Biochemist: The target is a DUF1617 family protein: MKKQLKNSEMVVMVQNLRPLLQLRNKIGYIAARNFRMLSTALTEYEAFKHDLINKYGEPDKDESGNETGTISIKVGSPNFKAFCDELAPFNEMEHEVELMTAKYEDTIGCLSGEEILLLDWMLED

The starting nanobody is: QLQLVESGGGLVQAGGSMRLSCAASRNIDNIIVGWHRQAPGKQRELVAKIIGGRTTYADSVKGRFTISRDNTKNTVYLQMNSLKVEDTAVYYCAAYEFGSIESYWGQGTQVTVSS

The two are predicted to dock like this:
């Protein structure tokens, strides 16, 4: 099934697929294929976002003032606004992505109701 | 959380070779990994980056350095050939997982190239 998807939509879809990647059944197979297709489409967007994180981010420090090894952007800071402003035009850019679907009956016994709702976009009767 | 551990640095003569390793604490399939370096008194600069199957190199190392990834070991390598004194720096591994707003960095490994 081919879909036109925004970068912002695909980020959420990838996040929701990640817990399914460890499943050793048909749902796990379909999740892995869709994860790969979406991740490939996101490559340039995620590379640009990483460059912006390194541009606007600051080293995190522990309680002793030592750097933890993480660079992040403090939500609500001027740097966070600048980061969001530079990223915003790319959030709405669309890509055509070919996705595989699964049947709702295949989720019985392996997905929770909440997982089914989050993954409805890949499920069919 | 993602933790990165660099290894393989040390002292090497000019013209020599060295391989750096960056071991990640978990799967790196959907992760951008790169090597950066910082020489004394200079700003940190990108050396090499790998995204899926695509690689990018700084002009100063192109043709001499090779970045590669072994997903079965969650490890990224930087093979450094034809080393020059100018390559002397602390080398940092950096990683970014798709969908994150954080960049993870190792503590660095010293590479010293003597004439």
């Amino acid at each position: 099934m081919k879909k036109q998807l925004k970068n912002s939509e695909m980020v959420v879809m990838v996040q929701n697929l990640r817990p399914l990647l460890q499943l050793r059944n048909k749902i796990g197979y379909i999740a892995a294929r869709n994860f790969r297709m979406l991740s490939t489409a996101l490559t340039e967007y995620e590379a640009f976002k990483h460059d912006l994180i390194n541009k606007y981010g600051e080293p995190d420090k522990d309680e002793s003032g030592n750097e933890t090894g993480t660079i992040s952007i403090k939500v609500g800071s001027p740097n966070f606004k600048a980061f969001c402003d530079e990223l915003a035009p790319f959030n709405e850019m669309e890509h055509e992505v070919e996705l595989m679907t699964a049947k709702y009956e295949d989720t019985i016994g392996c997905l929770s109701g909440e997982e089914i709702l989050l993954l409805d976009w890949m499920l069919e009767d | 959380q993602l933790q990165l551990v660099e290894s393989g640095g040390g002292l090497v003569q000019a013209g020599g070779s060295m391989r750096l390793s960056c071991a990640a604490s978990r799967n790196i399939d959907n992760i951008i990994v790169g090597w950066h370096r910082q020489a004394p008194g200079k700003q940190r600069e990108l050396v090499a980056k790998i995204i899926g199957g695509r690689t990018t190199y700084a002009d100063s190392v192109k043709g001499r350095f090779t970045i590669s990834r072994d997903n079965t070991k969650n490890t990224v390598y930087l093979q450094m050939n034809s080393l020059k004194v100018e390559d002397t720096a602390v080398y940092y591994c950096a990683a970014y997982e798709f969908g994150s707003i954080e960049s993870y960095w190792g503590q660095g490994t010293q590479v010293t190239v003597s004439s």

Structural biologist: Every structure and effect here is predicted, with no measurements involved.

Biochemist: Numbering each chain sequentially, what does the binder swap Tyr96Leu do?

Structural biologist: Tyr96, in CDR3, hydrogen-bonds to target Glu46 and rests against it, His50 and Ile53. Predicted binding is greatly reduced, with no reliable pose. Leucine probably cannot replace both ring and hydroxyl.

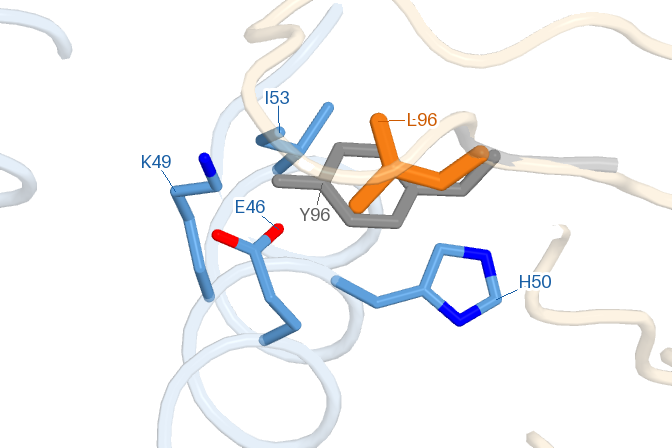
Tyr96Leu, old side chain gray and new orange, with target Glu46, His50 and Ile53 in blue. Dashes in these pictures mark polar contacts in a single prediction; the text follows the consensus of the predictions, so the two can differ.

Biochemist: And Lys49His, in CDR2?

Structural biologist: Binder Lys49 forms a salt bridge with target Asp51. The swap brings a large predicted loss. No convincing complex forms, perhaps because histidine is shorter and mostly uncharged.

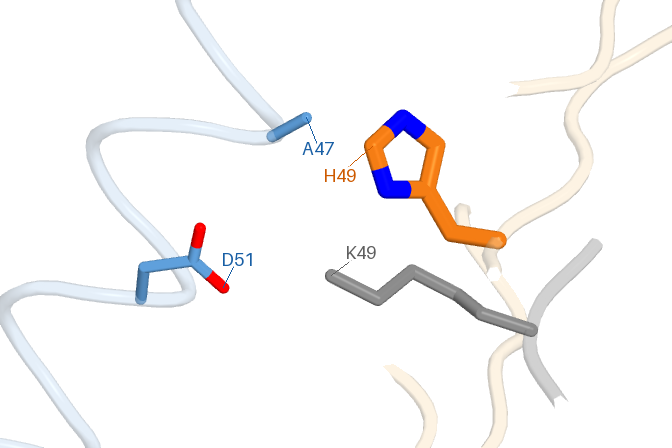
Lys49His beside target Ala47 and Asp51.

Biochemist: What about Phe98Leu, in CDR3?

Structural biologist: Phe98 lies against target Ser39, Leu42, Thr43 and Glu46. Leucine is predicted to be strongly deleterious. The placement becomes uncertain, suggesting that this helical surface needs the broad ring.

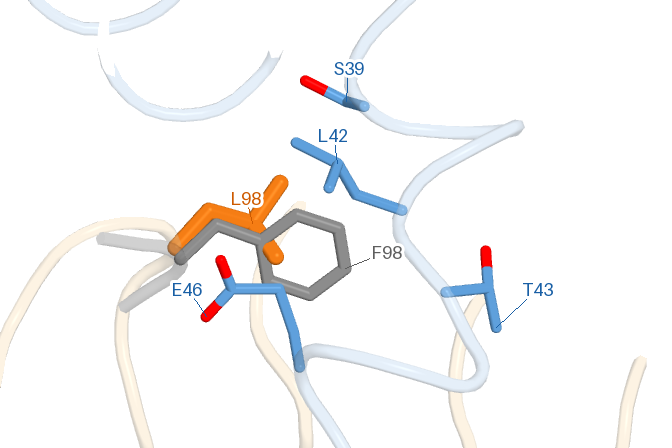
Phe98Leu with target Ser39, Leu42, Thr43 and Glu46.

Biochemist: Glu102Thr with Ser103Tyr, further along CDR3?

Structural biologist: Glu102 touches target Thr70, near the similarly charged Asp60. Ser103 hydrogen-bonds to target His50 and Asn54 and pairs backbones with Ile71. Predicted binding is sharply reduced, leaving no dependable pose. Tyrosine may be too bulky, though either swap could be responsible.

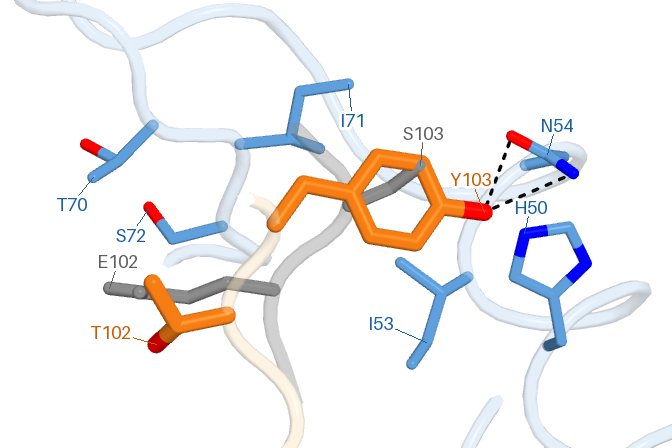
Glu102Thr and Ser103Tyr near target His50, Asn54 and Thr70.

Biochemist: Ile101Thr with Glu102Lys?

Structural biologist: Ile101 only grazes target Ile53 and residues 71 to 73, while Glu102 sits near target Asp60. The pair is predicted to boost binding and becomes the running best. Thr101 remains peripheral, Lys102 forms a salt bridge with Asp60, and binder Ile32 and Trp105 gain contacts with target Glu46 and Asn54, respectively. Turning repulsion into attraction plausibly helps, but neither swap is tested alone.

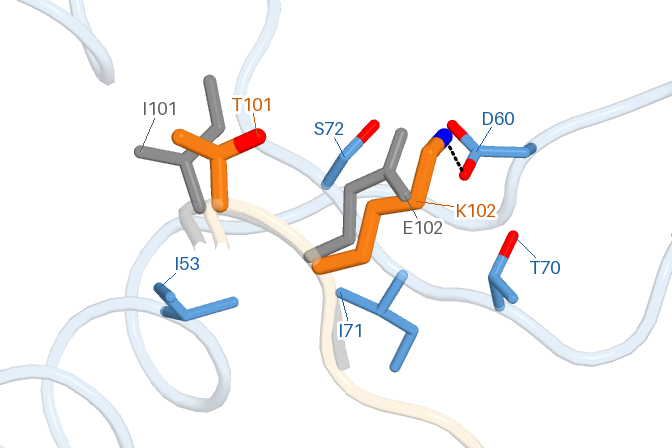
Ile101Thr and Glu102Lys near target Ile53, Asp60 and Thr70.

Biochemist: Thr101Ile with Ser103Trp?

Structural biologist: Thr101 skims the target, and Ser103 still bonds to target His50, Asn54 and Ile71. The predicted loss is large, with no credible pose. The starting design accommodates Ile101, so suspicion falls on tryptophan.

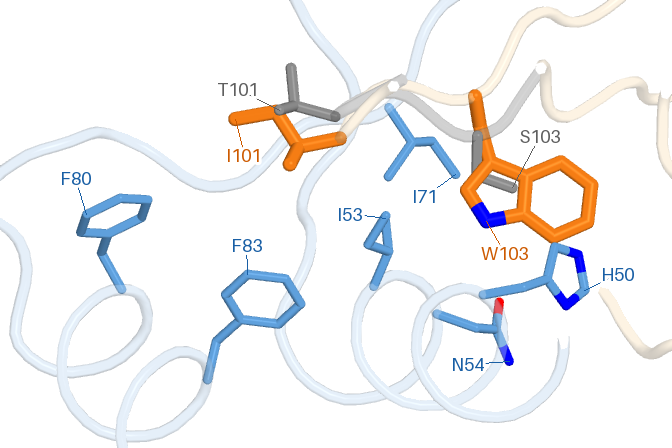
Thr101Ile and Ser103Trp among target His50, Ile53, Asn54 and Ile71.

Biochemist: And Ser103Trp alone?

Structural biologist: It replaces that same hydrogen-bonding serine, and predicted binding is again greatly reduced. Tryptophan by itself unsettles the complex, probably through crowding.

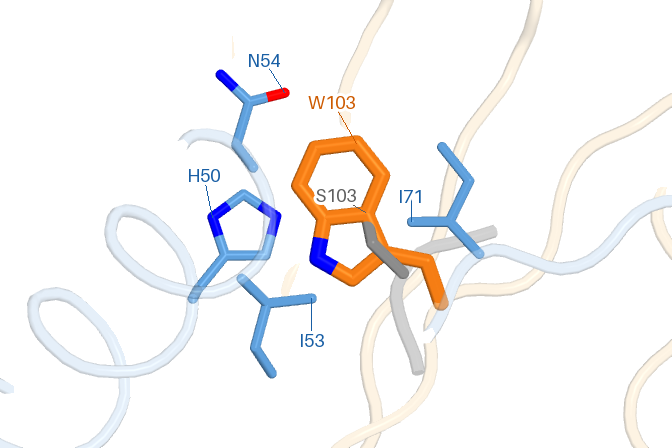
Ser103Trp with target His50, Ile53, Asn54 and Ile71.

Biochemist: What does Ile51Ala do in CDR2?

Structural biologist: Ile51 leans on target Thr43. Alanine is predicted to be beneficial and joins the running best. It only brushes target Thr43 and Ala47, while binder Tyr96 gains contact with target Lys49. A smaller residue may let neighbouring loops settle, though the contacts offer no clear explanation.

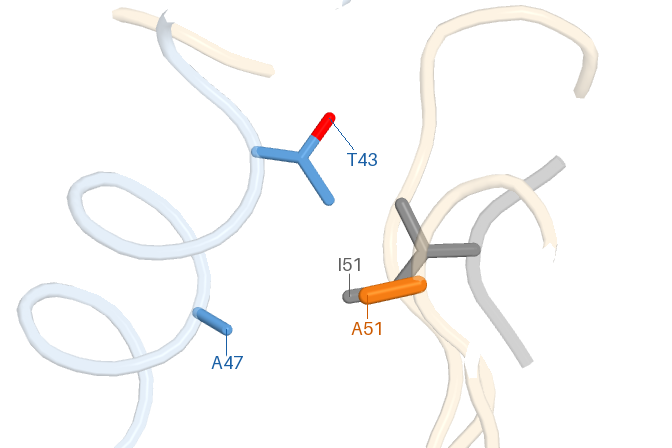
Ile51Ala beside target Thr43 and Ala47.

Biochemist: Arg54His in CDR2, with Gly99Arg in CDR3?

Structural biologist: Arg54 makes a salt bridge to target Glu44, and Gly99's backbone hydrogen-bonds to target Glu46. The swaps are predicted to diminish binding severely. No trustworthy pose remains, which could reflect the lost charge pair, crowding at 99, or both.

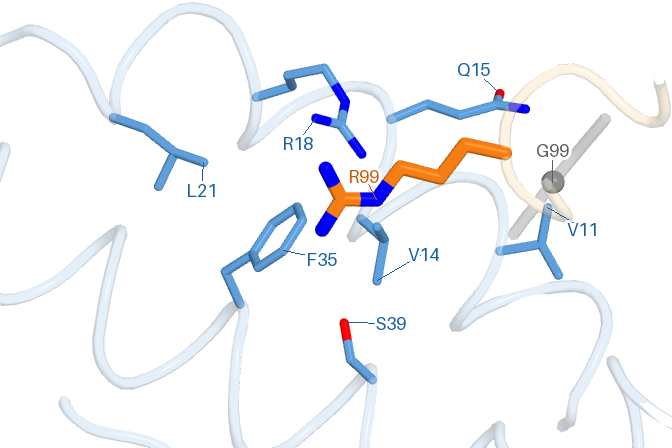
Gly99Arg laid onto the earlier design's pose, near target Val14, Gln15 and Arg18.

Biochemist: Asn30Asp in CDR1, with Ser103Ile?

Structural biologist: Asn30 touches target Phe35 and hydrogen-bonds to Ser39; Ser103 bonds to target His50, Asn54 and Ile71. Predicted binding is improved, and both swaps enter the running best. Asp30 keeps the Phe35 contact and forms a salt bridge with target Arg18. Ile103 retains the backbone pairing and nestles against target His50 and Ile53, apparently fitting where aromatic rings do not. Their separate contributions are unknown.

Elsewhere, binder Asp29 pairs with target Arg36, but binder Arg26 approaches the likewise positive Arg18. Binder Lys102 loses its bridge to target Asp60, and Tyr96 its contact with target Lys49.

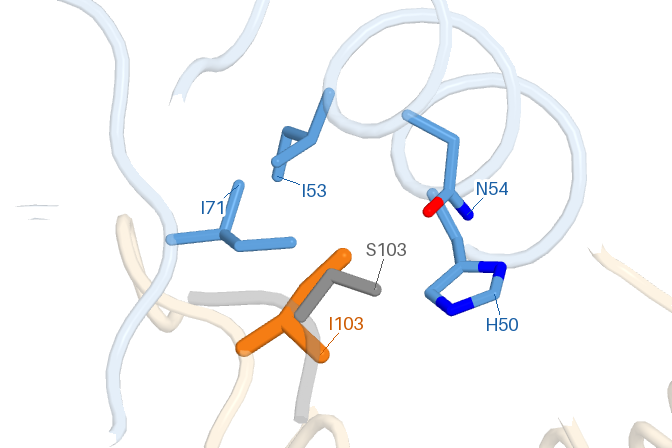
Ser103Ile with target His50, Ile53, Asn54 and Ile71.

Biochemist: Thr56Tyr in CDR2, with Tyr96Leu?

Structural biologist: Thr56 has no consistent contact, while Tyr96 engages target Glu46, His50 and Ile53. This trial gives a predicted loss. Tyr56 reaches target Ala47, and Leu96 touches target Lys49, His50 and Ile53 but lacks the Glu46 hydrogen bond, a likely cost. Either Tyr56 or the swaps already carried forward might explain why a pose survives with leucine this time.

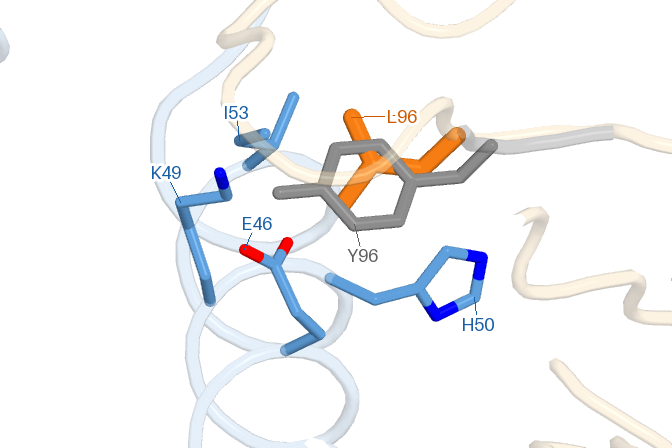
Tyr96Leu with target Glu46, Lys49, His50 and Ile53.

Biochemist: Asp29Ala in CDR1, with Ile103Trp?

Structural biologist: Asp29 pairs with target Arg36, and Ile103 sits against target His50 and Ile53. The combination is predicted to be highly deleterious, with no settled pose. That fits crowding by tryptophan, and removing the salt bridge may add to it.

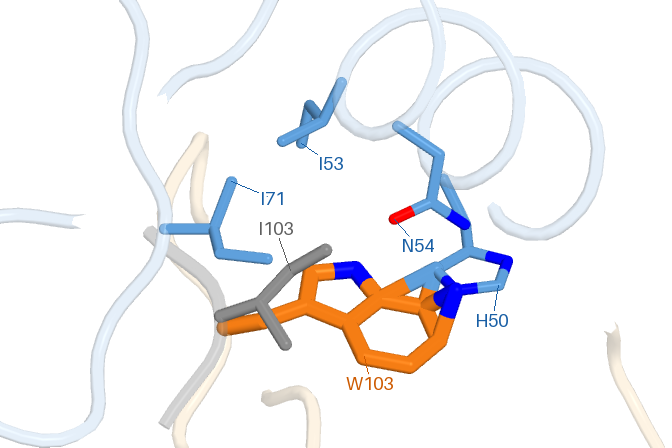
Ile103Trp among target His50, Ile53, Asn54 and Ile71.

Biochemist: Ile31Phe with Ile32Val, both in CDR1?

Structural biologist: Ile31 makes no lasting contact, whereas Ile32 meets target Glu46, Ala47 and His50. Predicted binding is much reduced, and the docking is unresolved. Phenylalanine might distort the loop, or valine might leave a gap.

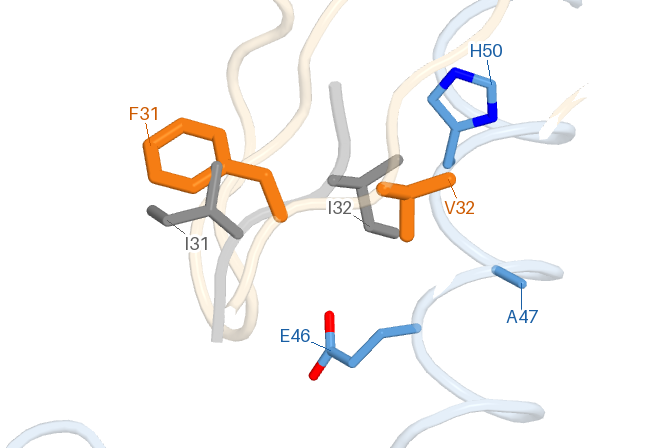
Ile31Phe and Ile32Val with target Glu46, Ala47 and His50.

Biochemist: Arg26Glu in CDR1, with Gly99Tyr?

Structural biologist: Arg26 lies near target Arg18, and Gly99 bonds to target Glu46. There is a large predicted loss and no reliable complex. The charge reversal looks favorable in principle, so bulk at 99 is the likelier cause, though it is not isolated.

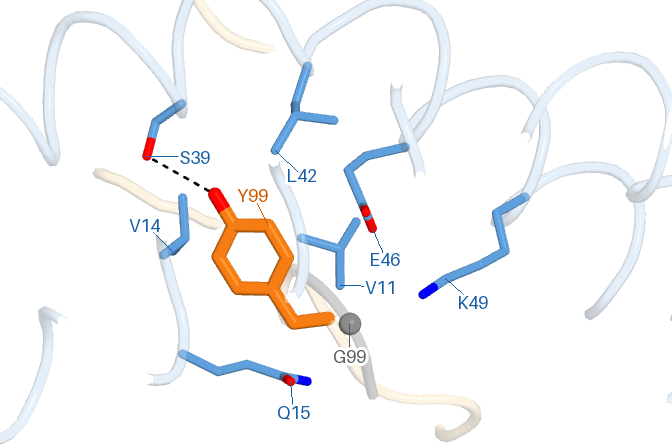
Gly99Tyr near target Val11, Val14, Leu42 and Glu46.

Biochemist: Phe98Ile with Lys102Asp?

Structural biologist: Phe98 covers the patch around target Leu42, with its backbone bonded to Arg18; Lys102 touches target Ser72. The pair is predicted to diminish binding greatly, leaving the placement uncertain. Losing the ring probably hurts again, and aspartate may repel target Asp60.

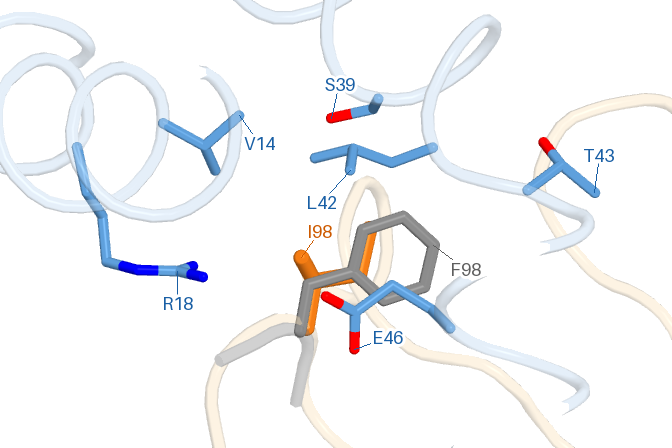
Phe98Ile with target Arg18, Ser39, Leu42, Thr43 and Glu46.

Biochemist: Glu97Arg with Lys102Phe, both in CDR3?

Structural biologist: Glu97 forms a salt bridge with target Arg18, and Lys102 rests on target Ser72. Predicted binding is reduced. Phe102 keeps the Ser72 contact, while Arg97 puts a positive charge against Arg18, the more plausible source of the loss.

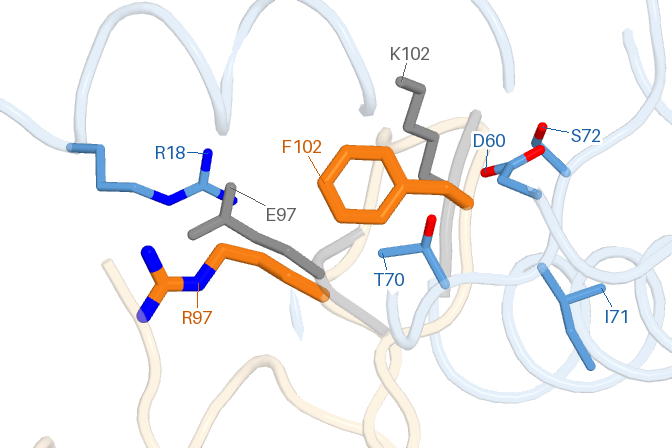
Glu97Arg and Lys102Phe with target Arg18, Asp60 and Ser72.

Biochemist: Tyr96Glu with Gly99Arg?

Structural biologist: Both original residues hydrogen-bond to target Glu46, and Tyr96 also contacts target His50 and Ile53. The predicted loss is severe, without a convincing pose. Glutamate may repel Glu46, and arginine may not fit at 99.

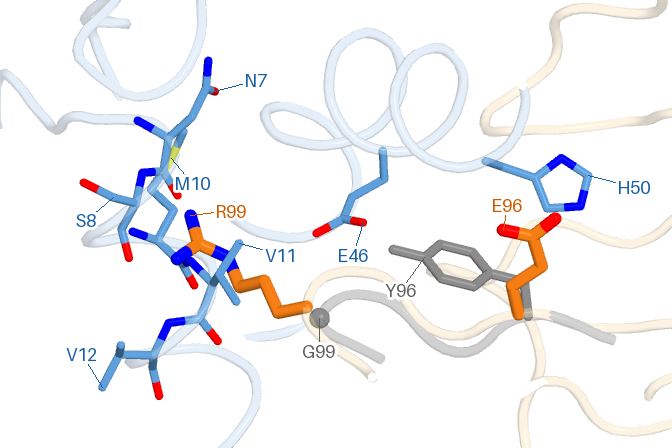
Tyr96Glu and Gly99Arg laid onto the earlier design's pose, near target Val11, Glu46 and His50.

Biochemist: Which design is best overall?

Structural biologist: The one carrying Asn30Asp, Ile51Ala, Ile101Thr, Glu102Lys and Ser103Ile. Its predicted binding is greatly improved over the start, with moderate confidence in the interface. Its sequence is: QLQLVESGGGLVQAGGSMRLSCAASRNIDDIIVGWHRQAPGKQRELVAKIAGGRTTYADSVKGRFTISRDNTKNTVYLQMNSLKVEDTAVYYCAAYEFGSTKIYWGQGTQVTVSS

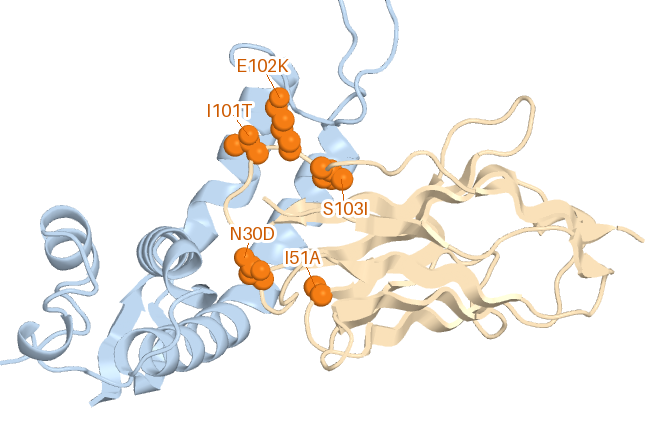
The final complex, target pale blue and binder pale orange, with side chains that differ from the start as orange spheres.

Biochemist: So what does this target want from a binder?

Structural biologist: The predictions favor aromatic Tyr96 and Phe98 against the target helix around Glu46, and a long, positive binder Lys49 opposite target Asp51. Single swaps support all three, along with a small alanine at 51. Binder residues 103 and 105 pair backbones with target Ile71 and Gly69, and 103 accepts serine or isoleucine.

Less certainly, because the evidence comes from paired swaps, they favor keeping binder Gly99 and Ile32 and matching charges: acidic residues at 29, 30 and 97 for target Arg36 and Arg18, and arginine at 54 for target Glu44. They argue against trading the rings at 96 or 98 for aliphatic side chains, against tryptophan at 103, and probably against bulk at 99, a positive charge at 97 or a negative one at 102.